# Minibinder variants against an Onchocercidae exonuclease domain-containing protein

The target is an exonuclease domain-containing protein from Onchocercidae.

Target sequence: MQTVDRDVFTINKQDFDYFLVLDFEATCEEGIKIMPHQEIIEFPVIQLSGKNLEEVGRFHRYVRPTERPILTSFCTDLTGIVQETVESQASLPEVLDAFDKWLLDLNLINTDHSMKSLFTFITSGDWDLGVLLPSEANYRNLELPEQAF

Starting binder: MREPSLFEALMEALEDFIEYTEANGIPDDEPVRLIVTNGDGQIVAKITREQARRALAALESLR

Co-folded model of the target and the binder:
């Protein structure tokens, strides 16, 4: 249970230049694991200033699922994402390339993917970056930059 | 129950910040220090109530 701690001094001395807030949506099926593999269909990221939490950038793409290209009705009901929204979109490899370019253009990373600005991701749990993205990347034989994720 | 993620902790903290600063008559444009912690990390910012409302709206747009 966490509350606002206006007066709590923490041991973490690191001041981030930015927070990247991210919350994926993915294909799913009611009651079972979707086959052949779960796929990201929405890739939204908000860049917040570490100083005052103002939104200073945004990367948002829908992603076309290629292994199971037709969304289930359960998925659409849960996520609000309809088939027409993803049908004409870039696939995950293309969206990851676009995200990498976005990070470069904003001077968040160097061309070798090392950090240029001090930032960290904020997610609603460990699933999106710890399980979902690595699992789909491995399924597609994609390499993810270790420094950026 | 269940530690909230840093995302959830930030949203709750922004809501509480808005309520606290309203209840204490702090002007909308006066910066106040916000510290949000959970087991995974920490956010430290100096923000106004106006900025807190904008941040909350931005985060809500992801959900």
């Amino acid at each position: 249970m966490q509350t606002v701690d206006r007066d709590v001094f923490t041991i973490n001395k690191q001041d981030f230049d930015y927070f990247l807030v991210l919350d994926f949506e993915a294909t799913c099926e009611e009651g079972i694991k979707i086959m052949p593999h779960q796929e990201i269909i929405e890739f939204p990221v908000i860049q917040l200033s570490g100083k005052n939490l103002e939104e200073v950038g945004r990367f948002h793409r829908y992603v076309r699922p290629t292994e199971r290209p037709i969304l289930t009705s359960f998925c659409t009901d849960l996520t609000g994402i309809v088939q027409e929204t993803v049908e004409s979109q870039a696939s995950l490899p293309e969206v990851l390339d676009a995200f990498d370019k976005w990070l470069l253009d904003l001077n968040l990373i160097n061309t070798d993917h090392s950090m240029k600005s001090l930032f960290t991701f904020i997610t609603s749990g460990d699933w999106d970056l710890g399980v979902l993205l690595p699992s789909e990347a491995n399924y597609r034989n994609l390499e993810l930059p270790e420094q950026a994720f | 129950m269940r530690e909230p993620s840093l995302f959830e902790a930030l949203m709750e903290a922004l809501e509480d910040f808005i309520e606290y600063t309203e209840a204490n008559g702090i002007p909308d444009d006066e910066p106040v220090r916000l510290i949000v912690t959970n087991g995974d990390g920490q956010i430290v910012a100096k923000i106004t109530r106006e900025q807190a409302r904008r941040a909350l709206a931005a985060l809500e747009s992801l959900r």

All structures and binding effects described here are computed rather than measured.

## Q42M

Modelling Q42M suggests essentially unchanged binding. Glutamine in the binder's second strand rests against target T10, whereas methionine only grazes target N12 and the binder settles differently. The T10 contact therefore seems dispensable. The starting design remains the baseline, the best design so far.

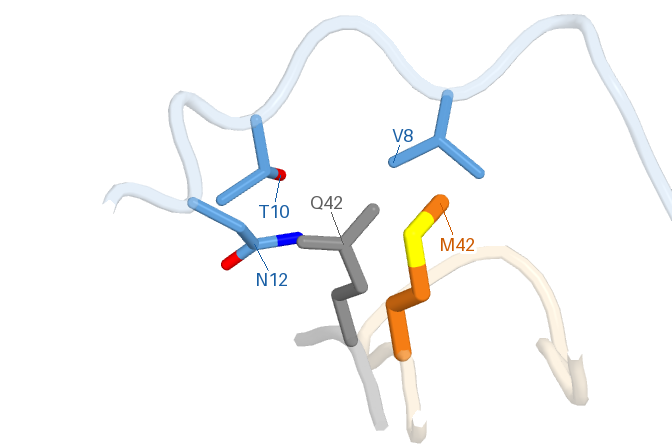
Q42M beside target V8, T10 and N12, with the old side chain gray, the new one orange and target residues blue. Each close-up shows one of several predicted models, with close polar atoms joined by dashes; the discussion ignores those that don't recur across predictions.

## A55M

For predicted binding, A55M is very harmful. Alanine in the binder's second helix lightly touches target L53, and with methionine there is no reliable model of the complex. The likely reason is too little room for a long side chain. A55 stays.

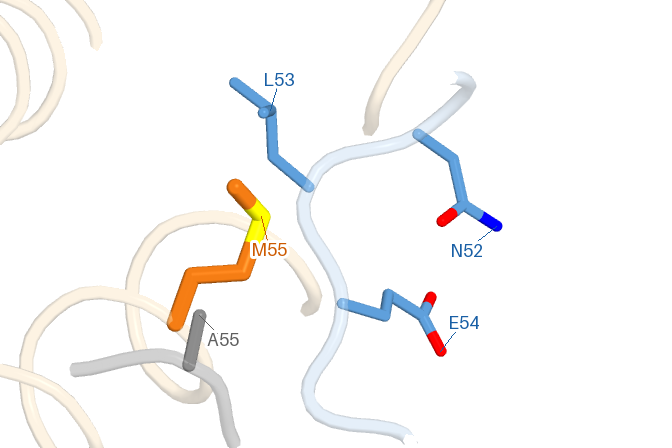
A55M with target N52, L53 and E54.

## G41Q

G41Q raises this binder's predicted affinity. Neither residue makes a consistent target contact from this second-strand position, so the contacts do not explain the gain. Replacing a flexible glycine may steady the strand. G41Q enters the baseline.

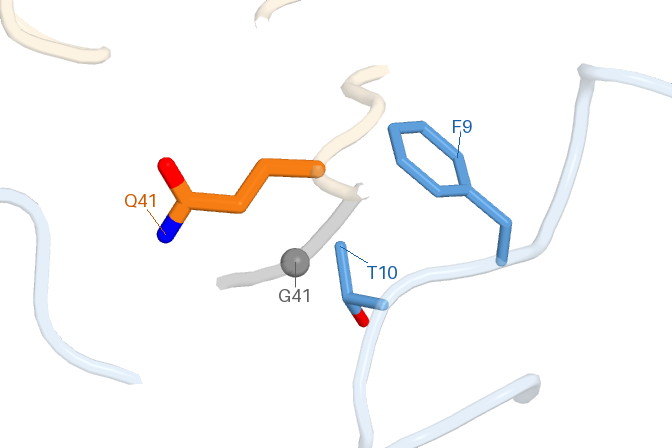
G41Q with target F9 and T10.

## K46D

If K46D is introduced, binding is expected to stay about the same. This binder loop residue hydrogen-bonds to target K51, backbone to backbone, both before and after. A main-chain bond needs no particular side chain, which probably explains why reversing the charge is tolerated. The baseline keeps K46.

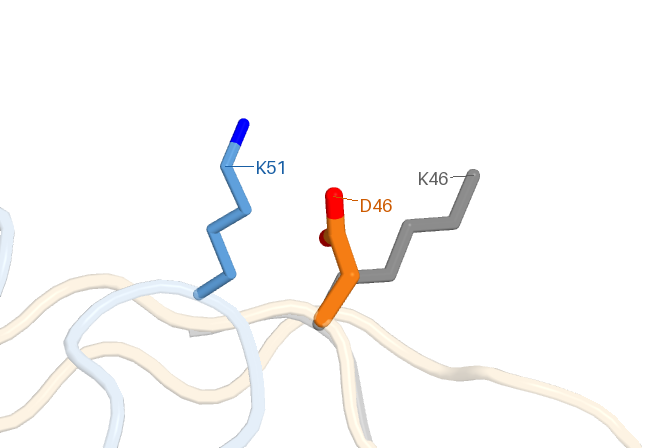
K46D with target K51.

## R54M

Modelling R54M suggests poorer binding. Arginine in the binder's second helix forms a salt bridge with target E54, while uncharged methionine finds no lasting partner. Binder I47 also loses its packing against target L53, and binder Q51 against target N52. The charge pair may help hold this region against the target loop, and R54 is retained.

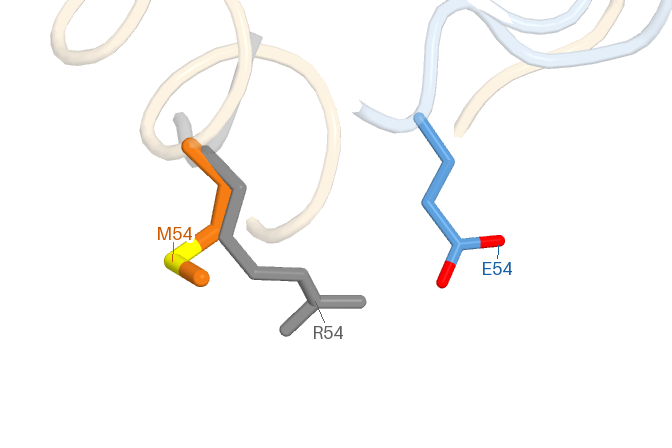
R54M with target E54.

## S5A+N38L

For predicted binding, S5A+N38L is severely detrimental. Alanine, just before the binder's first helix, lies against target S124 as serine does, and binder E8 gains a hydrogen bond to S124. Position 38, in the first strand, has no regular target contact in either form. These contacts do not account for the drop, and neither mutation is isolated. The pair is dropped.

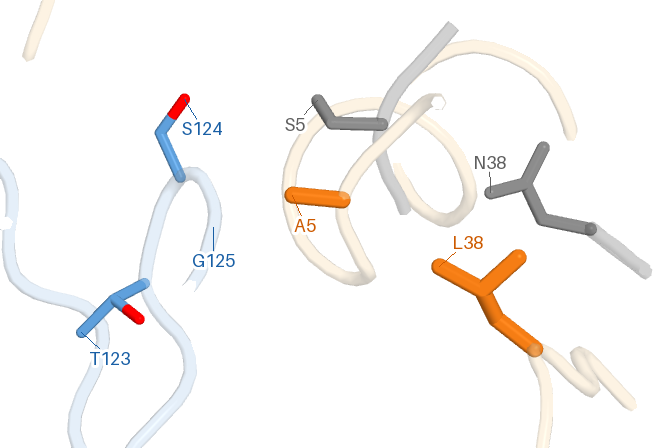
S5A+N38L with target T123, S124 and G125.

## V44N

V44N leaves predicted affinity about where it is. Valine in the binder's second strand brushes target G50, and asparagine brushes both G50 and D15. Binder G39 gains a backbone hydrogen bond to target K13, while binder Q42 and I43 gain packing against target K13 and L53, respectively. Binder Q51 loses target N52. The rearrangement brings no net benefit, so V44 stays.

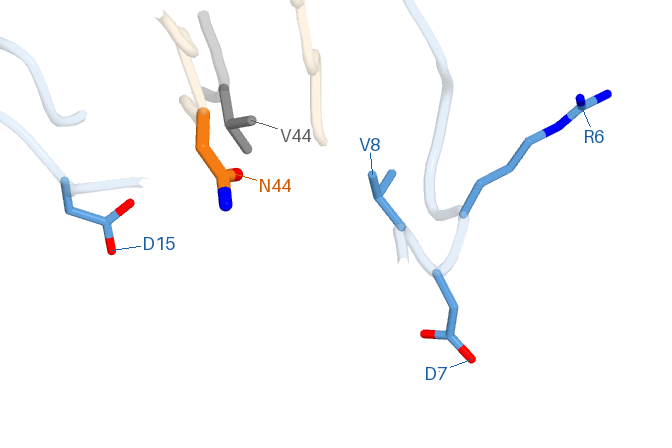
V44N with target R6, D7, V8 and D15.

## R54A+A55Y

If R54A+A55Y is introduced, the prediction is a major impairment, with no dependable bound arrangement. The variant removes the arginine that pairs with target E54 and puts an aromatic ring where alanine just reaches target L53. Both positions are already sensitive to single mutations, so lost charge pairing and crowding may each contribute. The baseline stands.

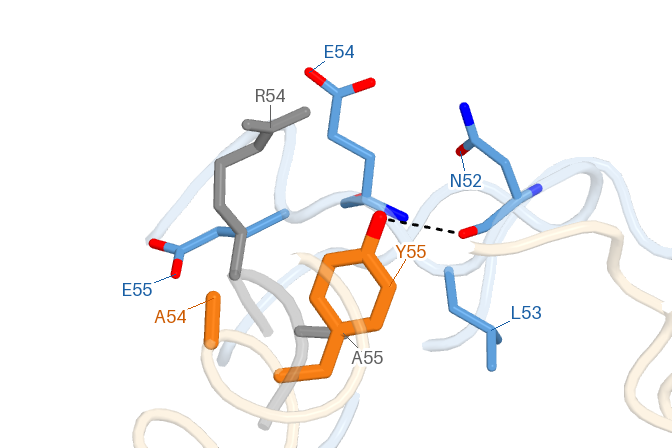
R54A+A55Y with target N52, L53, E54 and E55.

## L10E

Modelling L10E suggests much poorer binding, and the binder can no longer be placed with confidence. Leucine in its first helix lightly contacts target L48, L53 and I122. Glutamate plausibly puts a charge in this hydrophobic patch with nothing to compensate for lost water. L10 is kept.

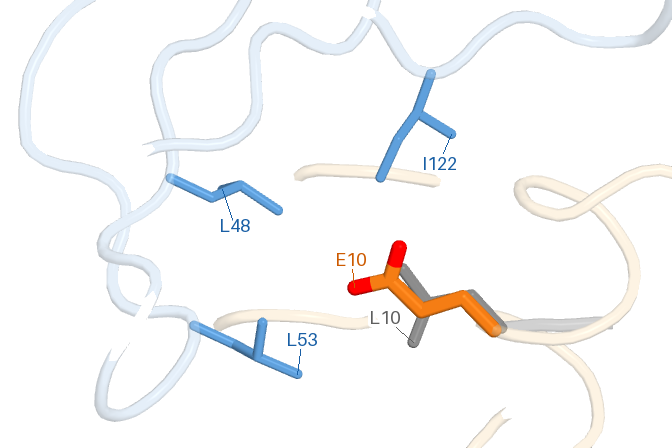
L10E with target L48, L53 and I122.

## F7S+D40S+Q41G+I43L

For predicted binding, F7S+D40S+Q41G+I43L is highly damaging and leaves no trustworthy complex. In the baseline, first-helix F7 nestles against target V21, I122, T123 and S124, and second-strand I43 meets target F19. Binder D40 and Q41 have no persistent target contacts. Trading the phenyl ring for a small polar group is a likely cause, but the variant also undoes G41Q, and the effects cannot be separated. None of it is adopted.

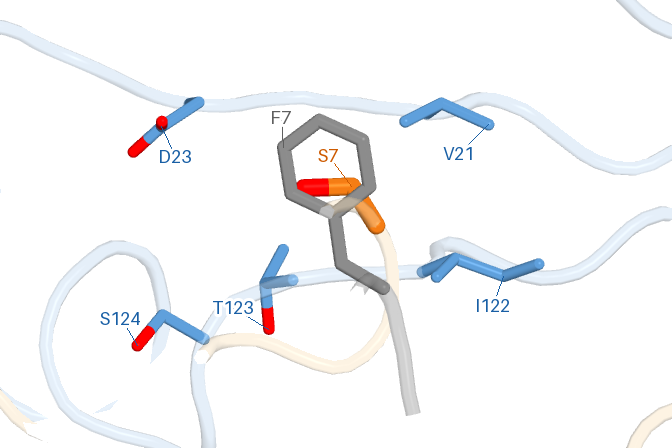
F7S with target V21, D23, I122, T123 and S124.

## A55V

A55V sharply lowers predicted affinity. Where alanine only skims target L53, valine presses against target L48 and L53, and binder Q42 gains contact with target K13. More contact is thus no guarantee of a better design. As with methionine and tyrosine, the added bulk may prevent the second helix from seating well, and valine also suits helices less than alanine does. A55 stays.

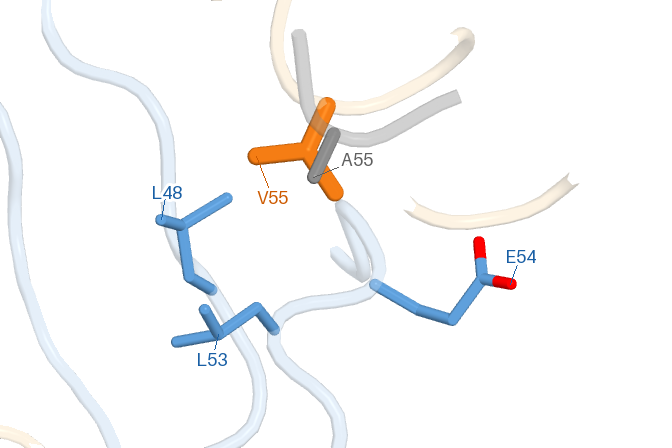
A55V with target L48, L53 and E54.

## L6M+F7L+P31V+K46D

If L6M+F7L+P31V+K46D is introduced, binding is predicted to improve. In the binder's first helix, methionine takes over leucine's contact with target I122. L7 keeps the phenylalanine's contacts with target V21, I122, T123 and S124 and adds a main-chain hydrogen bond with T123. Loop position 31 stays clear of the target, and D46 preserves the backbone bond to target K51.

The smaller, still hydrophobic leucine may let the two backbones approach, although no mutation can be credited individually. All four join the baseline.

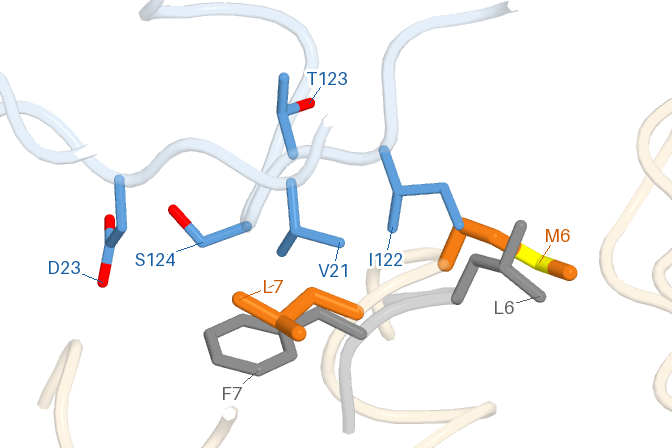
L6M and F7L with target V21, D23, I122, T123 and S124.

## L10A+E12Q

Modelling L10A+E12Q suggests little change in binding. In the first helix, alanine gives up leucine's light contacts with target L53 and I122, while position 12 remains uninvolved. The binder repositions: its Q41 hydrogen-bonds to the backbone of target F121, its I43 gains target L53, and its Q51 loses target N52. Set beside L10E, this implies that position 10 tolerates a smaller side chain better than a negative charge. The baseline is unchanged.

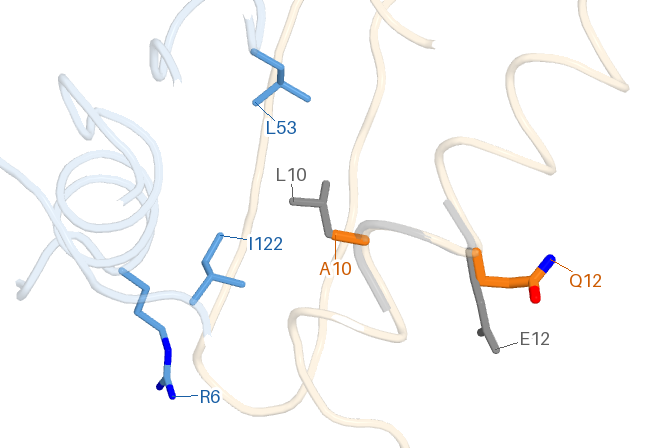
L10A+E12Q with target R6, L53 and I122.

## A45K+R54N

For predicted binding, A45K+R54N is harmful. Lysine in the binder's second strand keeps alanine's contact with target L53, reaches target F19 and G50, and hydrogen-bonds to the G50 backbone. Asparagine, however, gives up the salt bridge to target E54. Also lost are the bonds from binder D46 to target K51 and binder Q51 to target E54, plus binder I47's packing against target L53. The result resembles R54M, so the missing arginine may be enough to explain it, while A45K's own effect is unknown. Neither is kept.

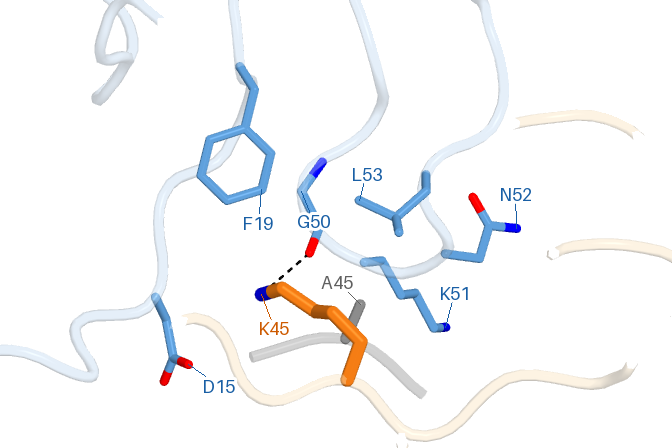
A45K with target D15, F19, G50, K51, N52 and L53.

## A13L

A13L greatly reduces predicted affinity. This first-helix position has no stable target contact with either side chain, so the interface offers no direct explanation. Leucine might disturb the binder's own packing. A13 remains.

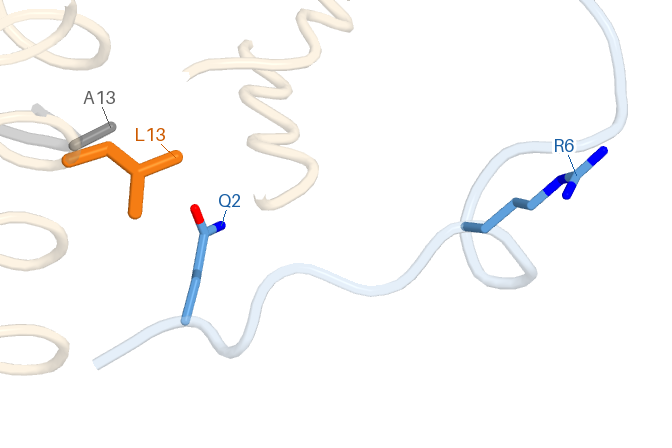
A13L with target Q2 and R6.

## I43M+L62D

If I43M+L62D is introduced, binding is expected to suffer badly. Methionine in the second strand retains isoleucine's contacts with target F19 and I122. Near the end of the second helix, leucine covers target V21, P44 and I46, whereas aspartate loses V21 and holds a charge against the other two. That mismatch is the more likely cause, though it is not tested alone. The pair is set aside.

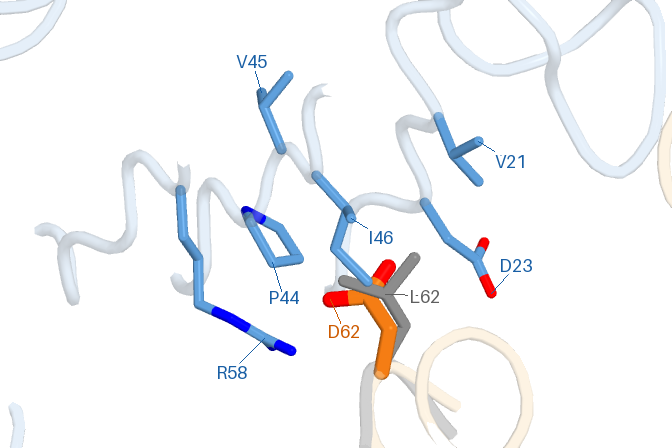
L62D with target V21, D23, P44, V45, I46 and R58.

## S5A+I47P

Modelling S5A+I47P suggests better binding. Alanine still lies against target S124 but lacks serine's hydrogen bond to its backbone, and binder E8 now bonds to S124. In the loop before the second helix, proline keeps isoleucine's contact with target N52 and releases target L53, as the binder adjusts its position.

Proline may stiffen the loop favorably, but neither mutation is isolated. S5A and the E8 bond also appear in S5A+N38L, which casts suspicion on N38L there, although that baseline differs. S5A and I47P are both carried forward.

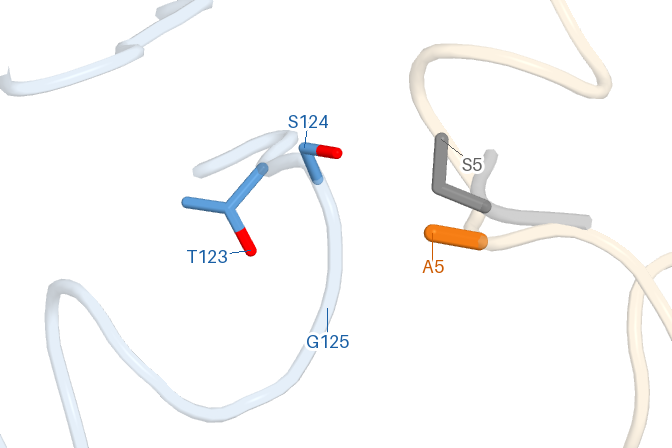
S5A with target T123, S124 and G125.

## Q51N

For predicted binding, Q51N is largely inconsequential. The shorter amide in the second helix still rests against target N52. Binder R54 loses its salt bridge to target E54, and binder A55 its packing against target L53. The lack of a penalty cautions that the bridge alone may not explain arginine's value. Q51 stays.

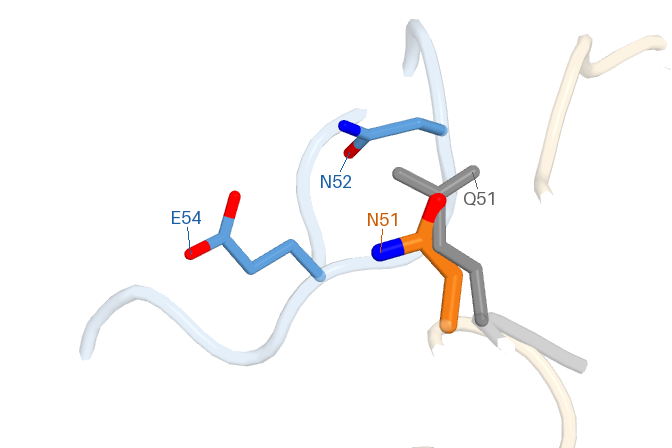
Q51N with target N52 and E54.

## The final design and what the target favors

The best design overall is the baseline reached with S5A+I47P. It carries S5A, L6M, F7L, P31V, G41Q, K46D and I47P, and is predicted to bind far better than the starting binder, with a confidently modelled interface.

Final binder: MREPAMLEALMEALEDFIEYTEANGIPDDEVVRLIVTNGDQQIVADPTREQARRALAALESLR

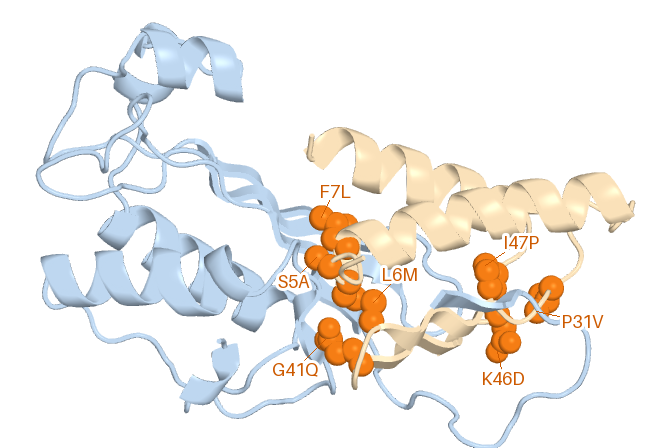
The whole final complex, with the target pale blue, the binder pale orange and the side chains that differ from the start as orange spheres.

The predictions favor hydrophobic side chains over the target's nonpolar strand surface. Binder M6 and I43 meet target I122, with I43 also against target F19. Binder L7, L59 and L62 gather around target V21, and L62 extends to target P44 and I46. Polar contacts border this patch: binder L7 bonds through its backbone to target T123, binder E8 to target S124, and binder S61 to target R58.

Along the target's K51 to E54 loop, the models favor a backbone bond from binder position 46, where lysine or aspartate serves, and arginine at binder position 54 facing target E54. The best design has proline at binder position 47 against target N52, and alanines at 45 and 55 against target L53. Away from consistent target contact, glutamine is preferred to glycine at binder position 41.

The predictions argue against enlarging binder A55, putting leucine in place of A13, replacing R54 with a neutral residue, or placing an acid at position 10. With less certainty, because they appear only in combinations, they also disfavor serine at binder position 7, leucine at 38 and aspartate at 62.